The starting design was a 63-residue minibinder set against a nuclear transport factor 2 family protein from Polyangium.

Target sequence: MKEAEARQIIEAYFHAAMKEPDIRVFTAFFAPDGVLEDPVGTPPLRGREAIASFLEAGKSKLGPSEIVVREIITCGSESAVRWSGDLLTKRGERLNIEGIGVFTFDEQNKLRHVREFYDVAKLLAIFS

Starting sequence: MLKELYERLQKIPDKSSPEYREAFIEFGKEIFENGKKEAEEFIDPDDKNFVEAALLYYILYVA

Backbone model:
């Protein structure tokens, strides 16, 4: 997979996660048996239904928010991404956060595995 | 109590299983209700996010 293709898909993925009201737009980025670890250290979410439930729970606590790809390094079907988030809670609290995601694609350019790394304590502060 | 829950989690091989998820929620709930001070006595310092992740998961997914 070319880096430009991976970047385009990953940017659309983050946009869908933050902006798209239809959760199926987001979960369609995953293969049917795709796995999300968000963050790494929590139980892996396997399959589109588990991933949808997780995102809906998180989105229920957020107002207008954005995640931006800052750097990407692509090797074969895998991409390591440094991103930054400008998150707003529904209570009006604002957080700037950075993280690293590792994105593994299948042969149809669907996500087989996504692993997200970020400072969990920082995120906890706005949801407490 | 919190150490026993942590050891239970270590014994469950499939972290995608309902058994692991239930144990992880119980661990997060204990931290939510009683704080994380006890965890600092036995959690590997290099696993710095584990306690916070369990708490976040409980807050977002359960509470």
């Amino acid at each position: 997979m070319k880096e430009a293709e991976a970047r385009q898909i990953i940017e659309a993925y983050f946009h869908a996660a933050m902006k798209e009201p239809d959760i199926r737009v987001f979960t369609a980025f995953f293969a049917p048996d795709g796995v999300l670890e968000d963050p790494v250290g929590t139980p892996p979410l396997r399959g589109r239904e588990a991933i949808a439930s997780f995102l809906e729970a998180g989105k229920s606590k957020l107002g207008p928010s954005e995640i931006v790809v800052r750097e990407i390094i692509t090797c074969g079907s895998e991409s390591a991404v440094r991103w930054s988030g400008d998150l707003l809670t529904k209570r009006g609290e604002r957080l700037n956060i950075e993280g690293i995601g590792v994105f593994t694609f299948d042969e149809q350019n669907k996500l087989r595995h996504v692993r997200e790394f970020y400072d969990v304590a920082k995120l906890l502060a706005i949801f407490s | 109590m919190l150490k026993e829950l942590y050891e239970r989690l270590q014994k469950i091989p499939d972290k995608s299983s309902p058994e692991y998820r239930e144990a992880f929620i119980e661990f997060g709930k204990e931290i939510f209700e009683n704080g994380k001070k006890e965890a600092e006595e036995f959690i590997d310092p290099d696993d710095k996010n584990f306690v916070e992740a369990a708490l976040l998961y409980y807050i977002l997914y359960v509470a």

Every structure and binding effect described here was computed, and none was measured.

The binder's fourth helix supplied most of the interface. Its N49, E52, L55 and L56 lay along the target stretch from Y118 to L124, its Y57 rested on target T42 and P43, and its Y61 met target F54. From the second helix, Y20 and F24 leaned on the target loop carrying P43, while binder S16, itself in a loop, formed a hydrogen bond to target R46. Each mutant was compared with the parent sequence, meaning the best design up to that point.

Introducing L to I at position 60 was predicted to leave binding intact. This fourth-helix leucine had only grazed target A57, K61 and F127. Isoleucine sat more firmly against A57 and K61 but did not reach F127, apparently an even trade between hydrophobic side chains of equal size. Leucine was retained.

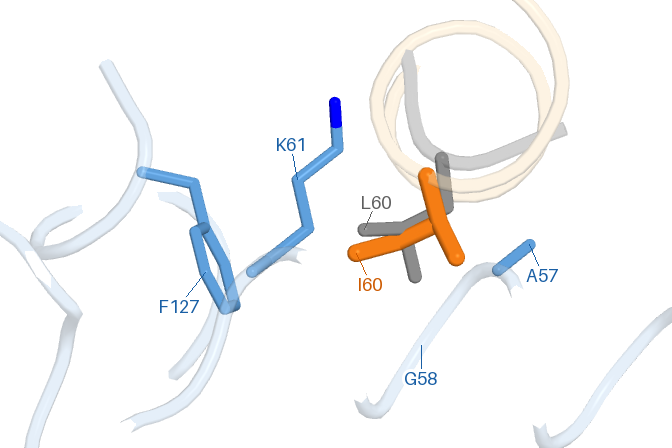
L to I at binder position 60, with the old side chain in gray, the new one in orange, and target A57, G58, K61 and F127 in blue. In every panel, a dashed line is a polar contact in that particular model; a bond that most other predictions lack is treated as absent in the text.

The model suggested that F to N at position 50, together with L to D at position 55, left affinity far lower than before. Binder F50 had brushed target G41, and L55 had lain against target L124. The mutant could not be placed reliably on the target. A carboxylate beside a leucine may have been costly, as may the loss of an aromatic ring from the fourth helix, but the two effects could not be separated. Both changes were dropped.

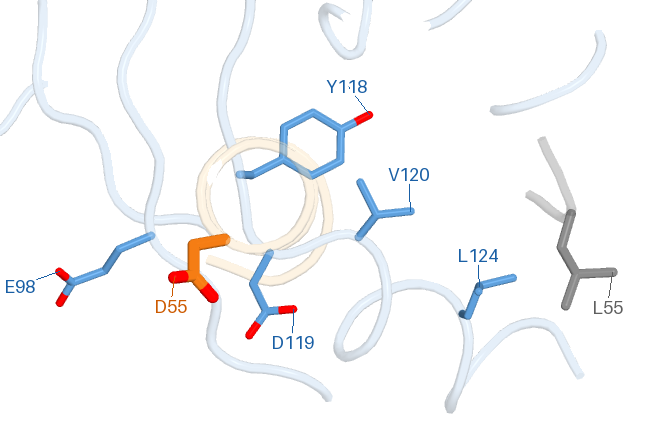
L to D at position 55, overlaid on the parent's pose, with target E98, Y118, D119, V120 and L124.

For the mutant with R to V at position 21 and N to L at position 49, binding was expected to be on par with that of the parent sequence. In the second helix, V21 made fuller contact with target P43 than arginine had. L49 still touched target V120 but lacked the amide that had hydrogen-bonded to the backbone of target Y118. Elsewhere, binder Y57 gained a hydrogen bond to target T42 and contact with F54, while binder F24 lost T42 and binder E52 came near the like charge of target D119. Gains and losses seemed to cancel, and neither change was kept.

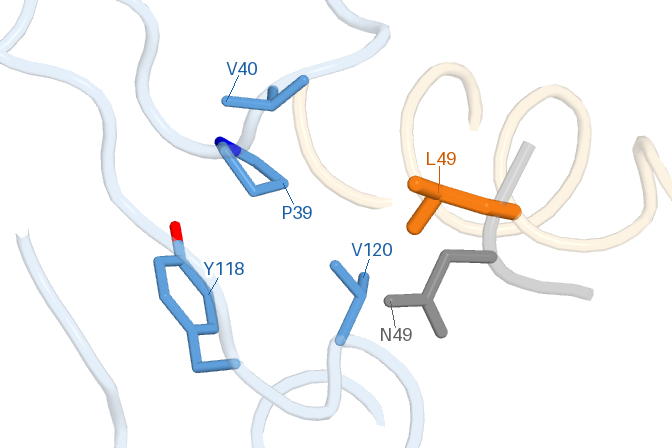
N to L at position 49, beside target P39, V40, Y118 and V120.

By prediction, S to L at position 16 rendered the binder far less potent at binding the target. Serine had offered its hydroxyl to target R46, a hydrogen bond that a leucine side chain cannot make. No trustworthy bound arrangement emerged, so crowding of the loop by the larger residue remained only a possible explanation. Serine stayed.

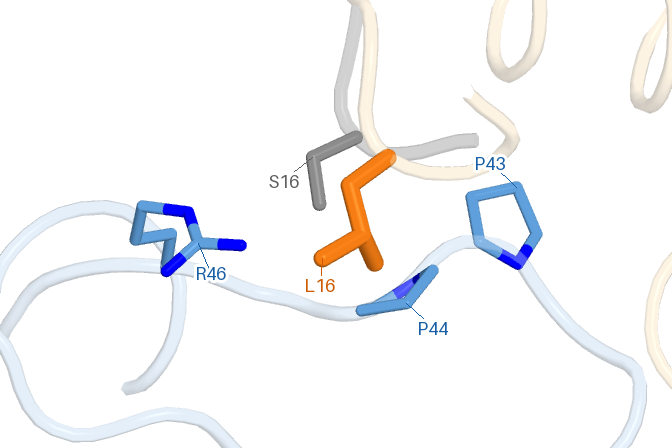
S to L at position 16, overlaid on the parent's pose, with target P43, P44 and R46.

Introducing N to V at position 49 raised predicted binding. Valine gave up both the hydrogen bond to target Y118 and the packing against V120, and merely skimmed target V40. The benefit may have arisen farther along the helix, where binder Y57 left target P43, met F54, and formed hydrogen bonds to T42 and the backbone of D38. Some of these contacts had also appeared in the mutant containing L49, without a net gain, so they were at most a partial explanation. This mutant became the parent sequence.

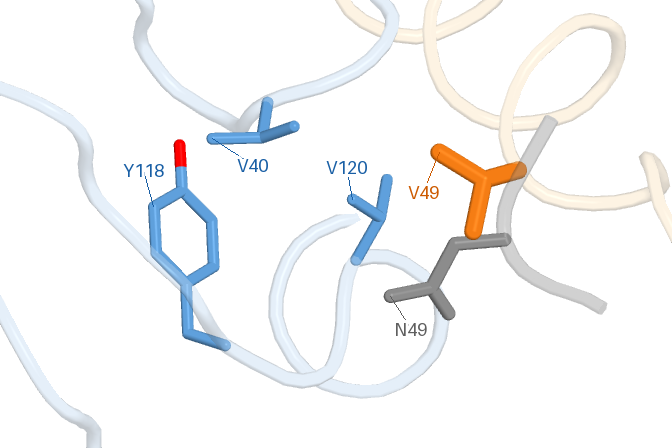
N to V at position 49, near target V40, Y118 and V120.

With S to F at position 16 and E to Y at position 52, the model suggested a much lower affinity. In the parent, S16 now lay against target P44, and E52 touched target V120, A121 and L124 while sitting close to the negative D119. Tyrosine removed that like-charge pairing, yet no dependable pose was found. The earlier leucine result cast suspicion on the bulky F16, although Y52 could not be cleared. Neither change was carried forward.

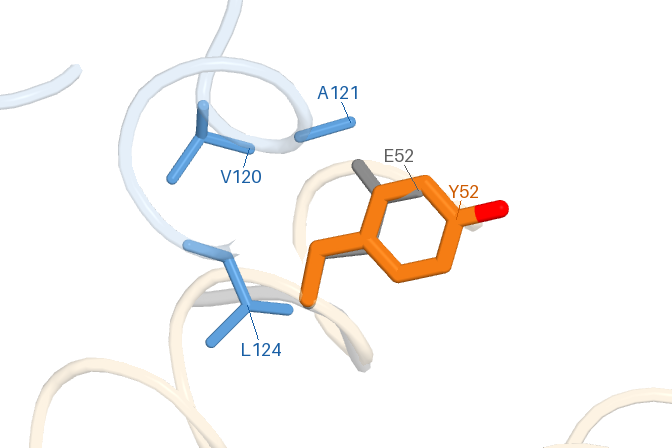
E to Y at position 52, facing target V120, A121 and L124.

For the mutant with Y to W at position 57, binding was expected to be stronger than the parent's. Tyrosine had touched target T42 and F54 and hydrogen-bonded to D38 and T42. Tryptophan lost those bonds but spread across target T42, P43, L45 and F54, and binder L60 settled against target K61. Covering this largely nonpolar patch with a broad indole ring appeared to be worth more than the polar contacts it replaced. W57 joined V49 in the parent sequence.

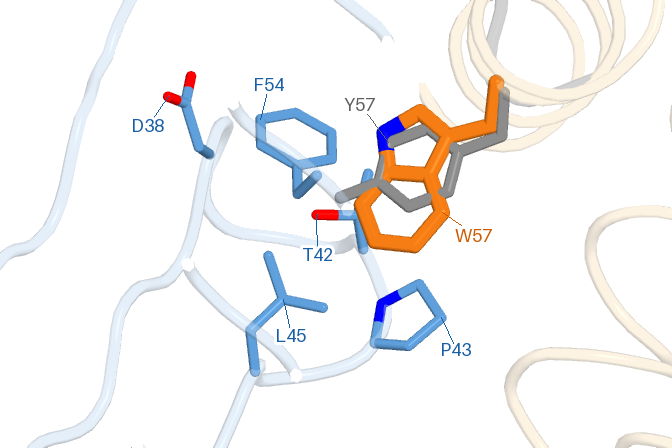
Y to W at position 57, among target D38, T42, P43, L45 and F54.

Changing Y to F at position 20 was predicted to make the binder less potent. Both rings rested on target P43, but in the mutant binder F24 lost contact with target T42 while binder A53 gained it. The missing hydroxyl may have helped to seat the second helix, though the contacts at position 20 did not themselves explain the decline. Tyrosine was kept.

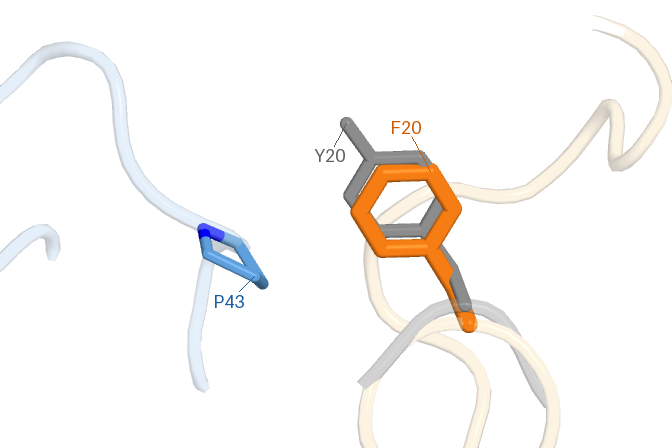
Y to F at position 20, next to target P43.

Introducing L to K at position 55 left computed binding about where it was. Lysine preserved the contact with target L124, probably because its methylene chain can serve as a hydrophobic surface while the charged tip stays in water. Binder E52 drew away from target D119, but E52 and L56 both lost touch with target V120. The change was not adopted.

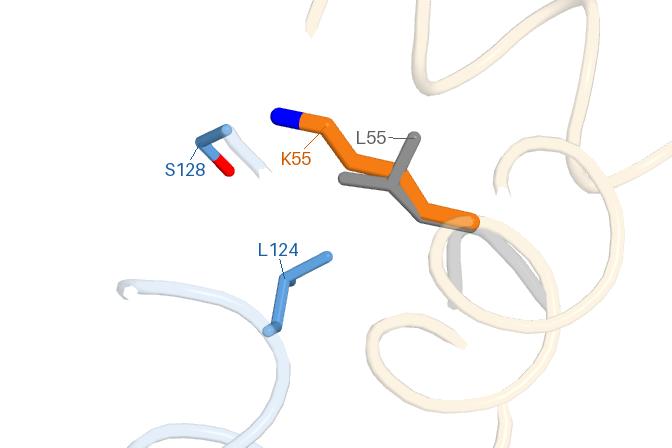
L to K at position 55, with target L124 and S128.

The model suggested that L to V at position 60 left affinity lower than before. In this parent, leucine spanned target A57, G58, K61 and F127, whereas valine reached only A57. Being one carbon shorter, it seemed unable to bridge the two helical segments of the target, and L60 remained.

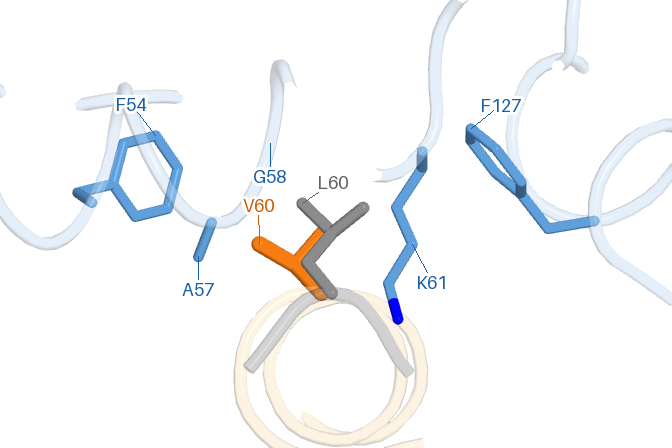
L to V at position 60, with target F54, A57, G58, K61 and F127.

For the mutant with L to M at position 56, expected binding roughly matched the parent's. Leucine had lain on a hydrophobic surface made of target V120, L123, L124 and F127. Methionine held all of these but F127, and binder L60 picked up target F54. A flexible nonpolar chain of similar volume appeared to be an adequate substitute, but the parent sequence stood.

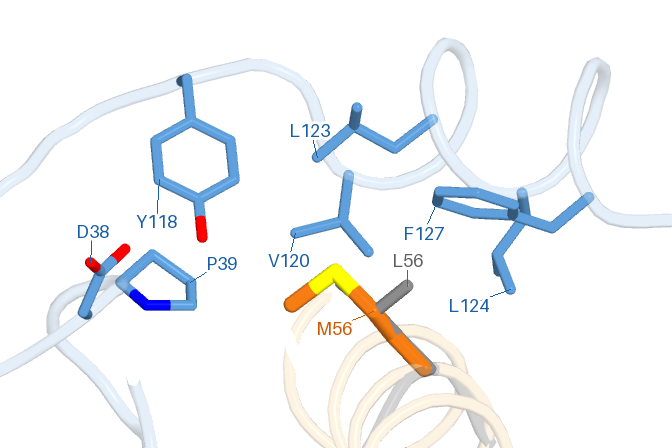
L to M at position 56, with nearby target residues including V120, L123, L124 and F127.

In the prediction, S to H at position 16 rendered the binder far less potent than the parent. Histidine kept serine's contact with target P44 and added both packing and a hydrogen bond with target R46, while binder E52 moved clear of target D119. These favorable-looking contacts did not account for the loss. As leucine and phenylalanine had also featured in large declines, the loop plausibly needed a small residue here to hold its shape. The change was discarded.

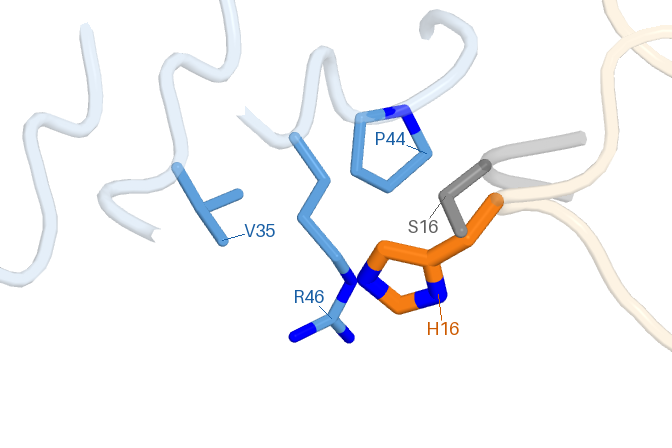
S to H at position 16, near target V35, P44 and R46.

Introducing K to P at position 15 along with L to S at position 60 lowered predicted binding. The loop lysine had been in glancing contact with target P43 and P44, and proline fitted more closely against P44. Binder A53 also gained target T42. Serine, however, retained only target A57, giving up G58, K61 and F127 just as valine had. That parallel pointed to the shortened side chain at position 60, although the proline's own effect was unknown. Both changes were set aside.

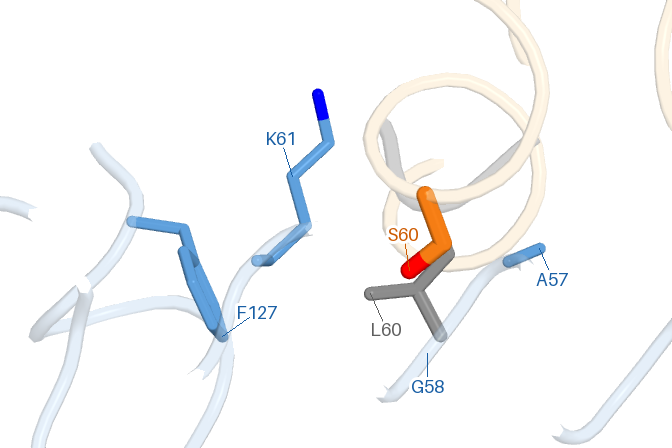
L to S at position 60, opposite target A57, G58, K61 and F127.

The model suggested that Y to W at position 20 left affinity far below the parent's. Tryptophan still lay on target P43, but binder L60, in another helix, lost target K61. The larger ring may have shifted the way the binder sat, although so small a difference in contacts hardly explained so large a drop. Tyrosine stayed, having fared better than both a smaller and a larger aromatic residue.

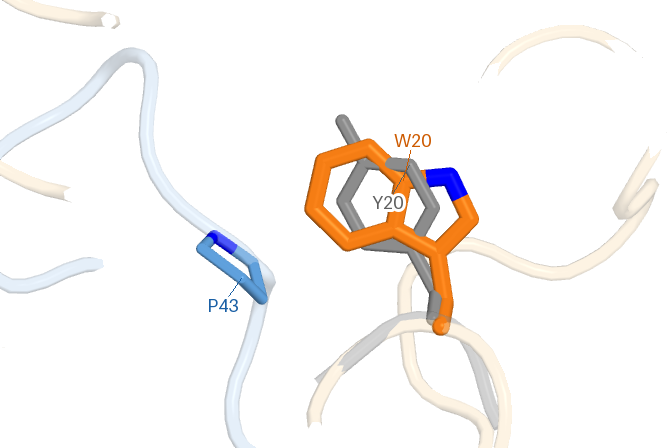
Y to W at position 20, beside target P43.

For the mutant with V to M at position 49 and L to H at position 55, binding was expected to be stronger than that of the parent sequence. Valine had scarcely reached target V120, whereas the longer methionine lay against both V120 and G41. Histidine maintained leucine's contact with target L124. Binder E52 was no longer close to target D119, though it and L56 lost target V120. The same shifts had accompanied K55 without benefit, which made methionine's reach an attractive explanation, but neither change was tested alone. Both entered the parent sequence.

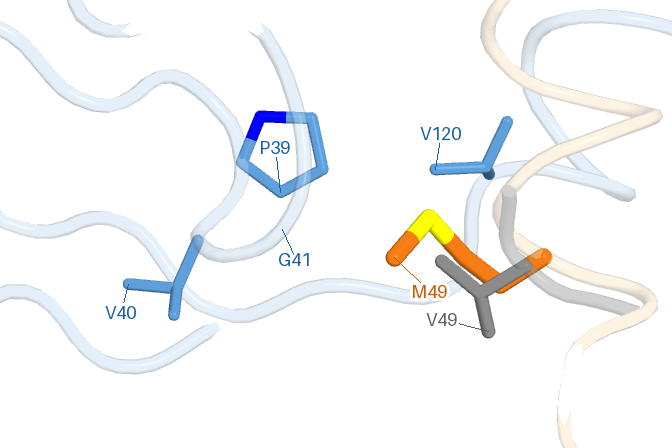
V to M at position 49, with target P39, V40, G41 and V120.

Changing E to L at position 52 rendered the binder less potent in the model. Glutamate had touched target A121 and L124, and leucine added V120. Binder W57 also gained a hydrogen bond to the backbone of target D38, but binder I59 came away from target F127. Closer packing at one end of the helix may have been paid for at the other. Glutamate was retained.

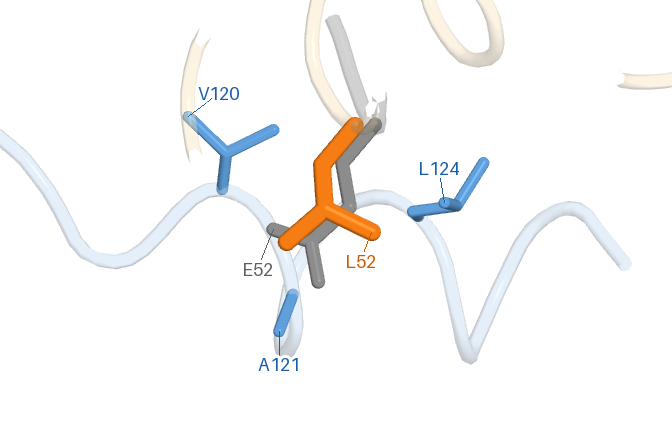
E to L at position 52, against target V120, A121 and L124.

The best design overall therefore carried N to M at position 49, by way of valine, L to H at position 55, and Y to W at position 57. Its interface was modelled with confidence, and its predicted binding was far better than that of the starting design.

Final sequence: MLKELYERLQKIPDKSSPEYREAFIEFGKEIFENGKKEAEEFIDPDDKMFVEAAHLWYILYVA

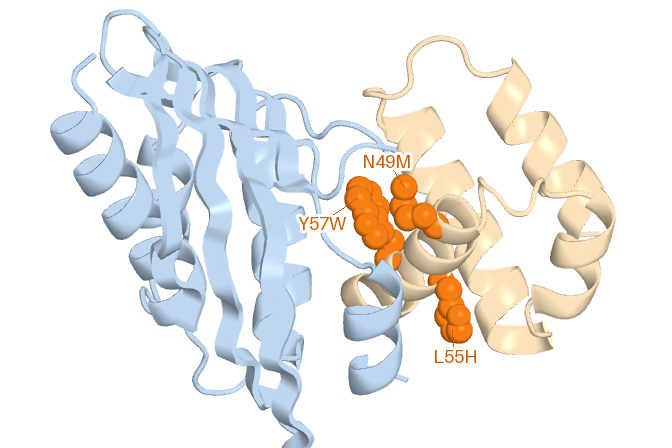
The whole final complex, with the target in pale blue, the binder in pale orange, and the side chains that differ from the start as orange spheres.

Against this target, the predictions favored a fourth helix with side chains large enough to join neighboring, mostly nonpolar surfaces. Tryptophan at position 57 covered target T42, P43, L45 and F54, with Y61 beside it on F54. Leucine at position 60 reached from target A57 and K61 to F127. Leucine or methionine at position 56 suited target L123 and L124, and binder I59 added cover on F127. Methionine at position 49, spanning target G41 and V120, was favored in company with histidine at position 55, a more permissive site where leucine and lysine also lay against target L124.

Along the target loop from T42 to R46, the predictions favored the binder's original residues: a small serine at position 16 and tyrosine at position 20, with F24 alongside. They disfavored bulky residues at position 16, phenylalanine or tryptophan at 20, shorter side chains at 60, leucine in place of glutamate at 52, and the pairing of asparagine at 50 with aspartate at 55. An added hydrogen bond or contact was not by itself a sign of stronger predicted binding, and each had to be weighed against what happened across the rest of the interface.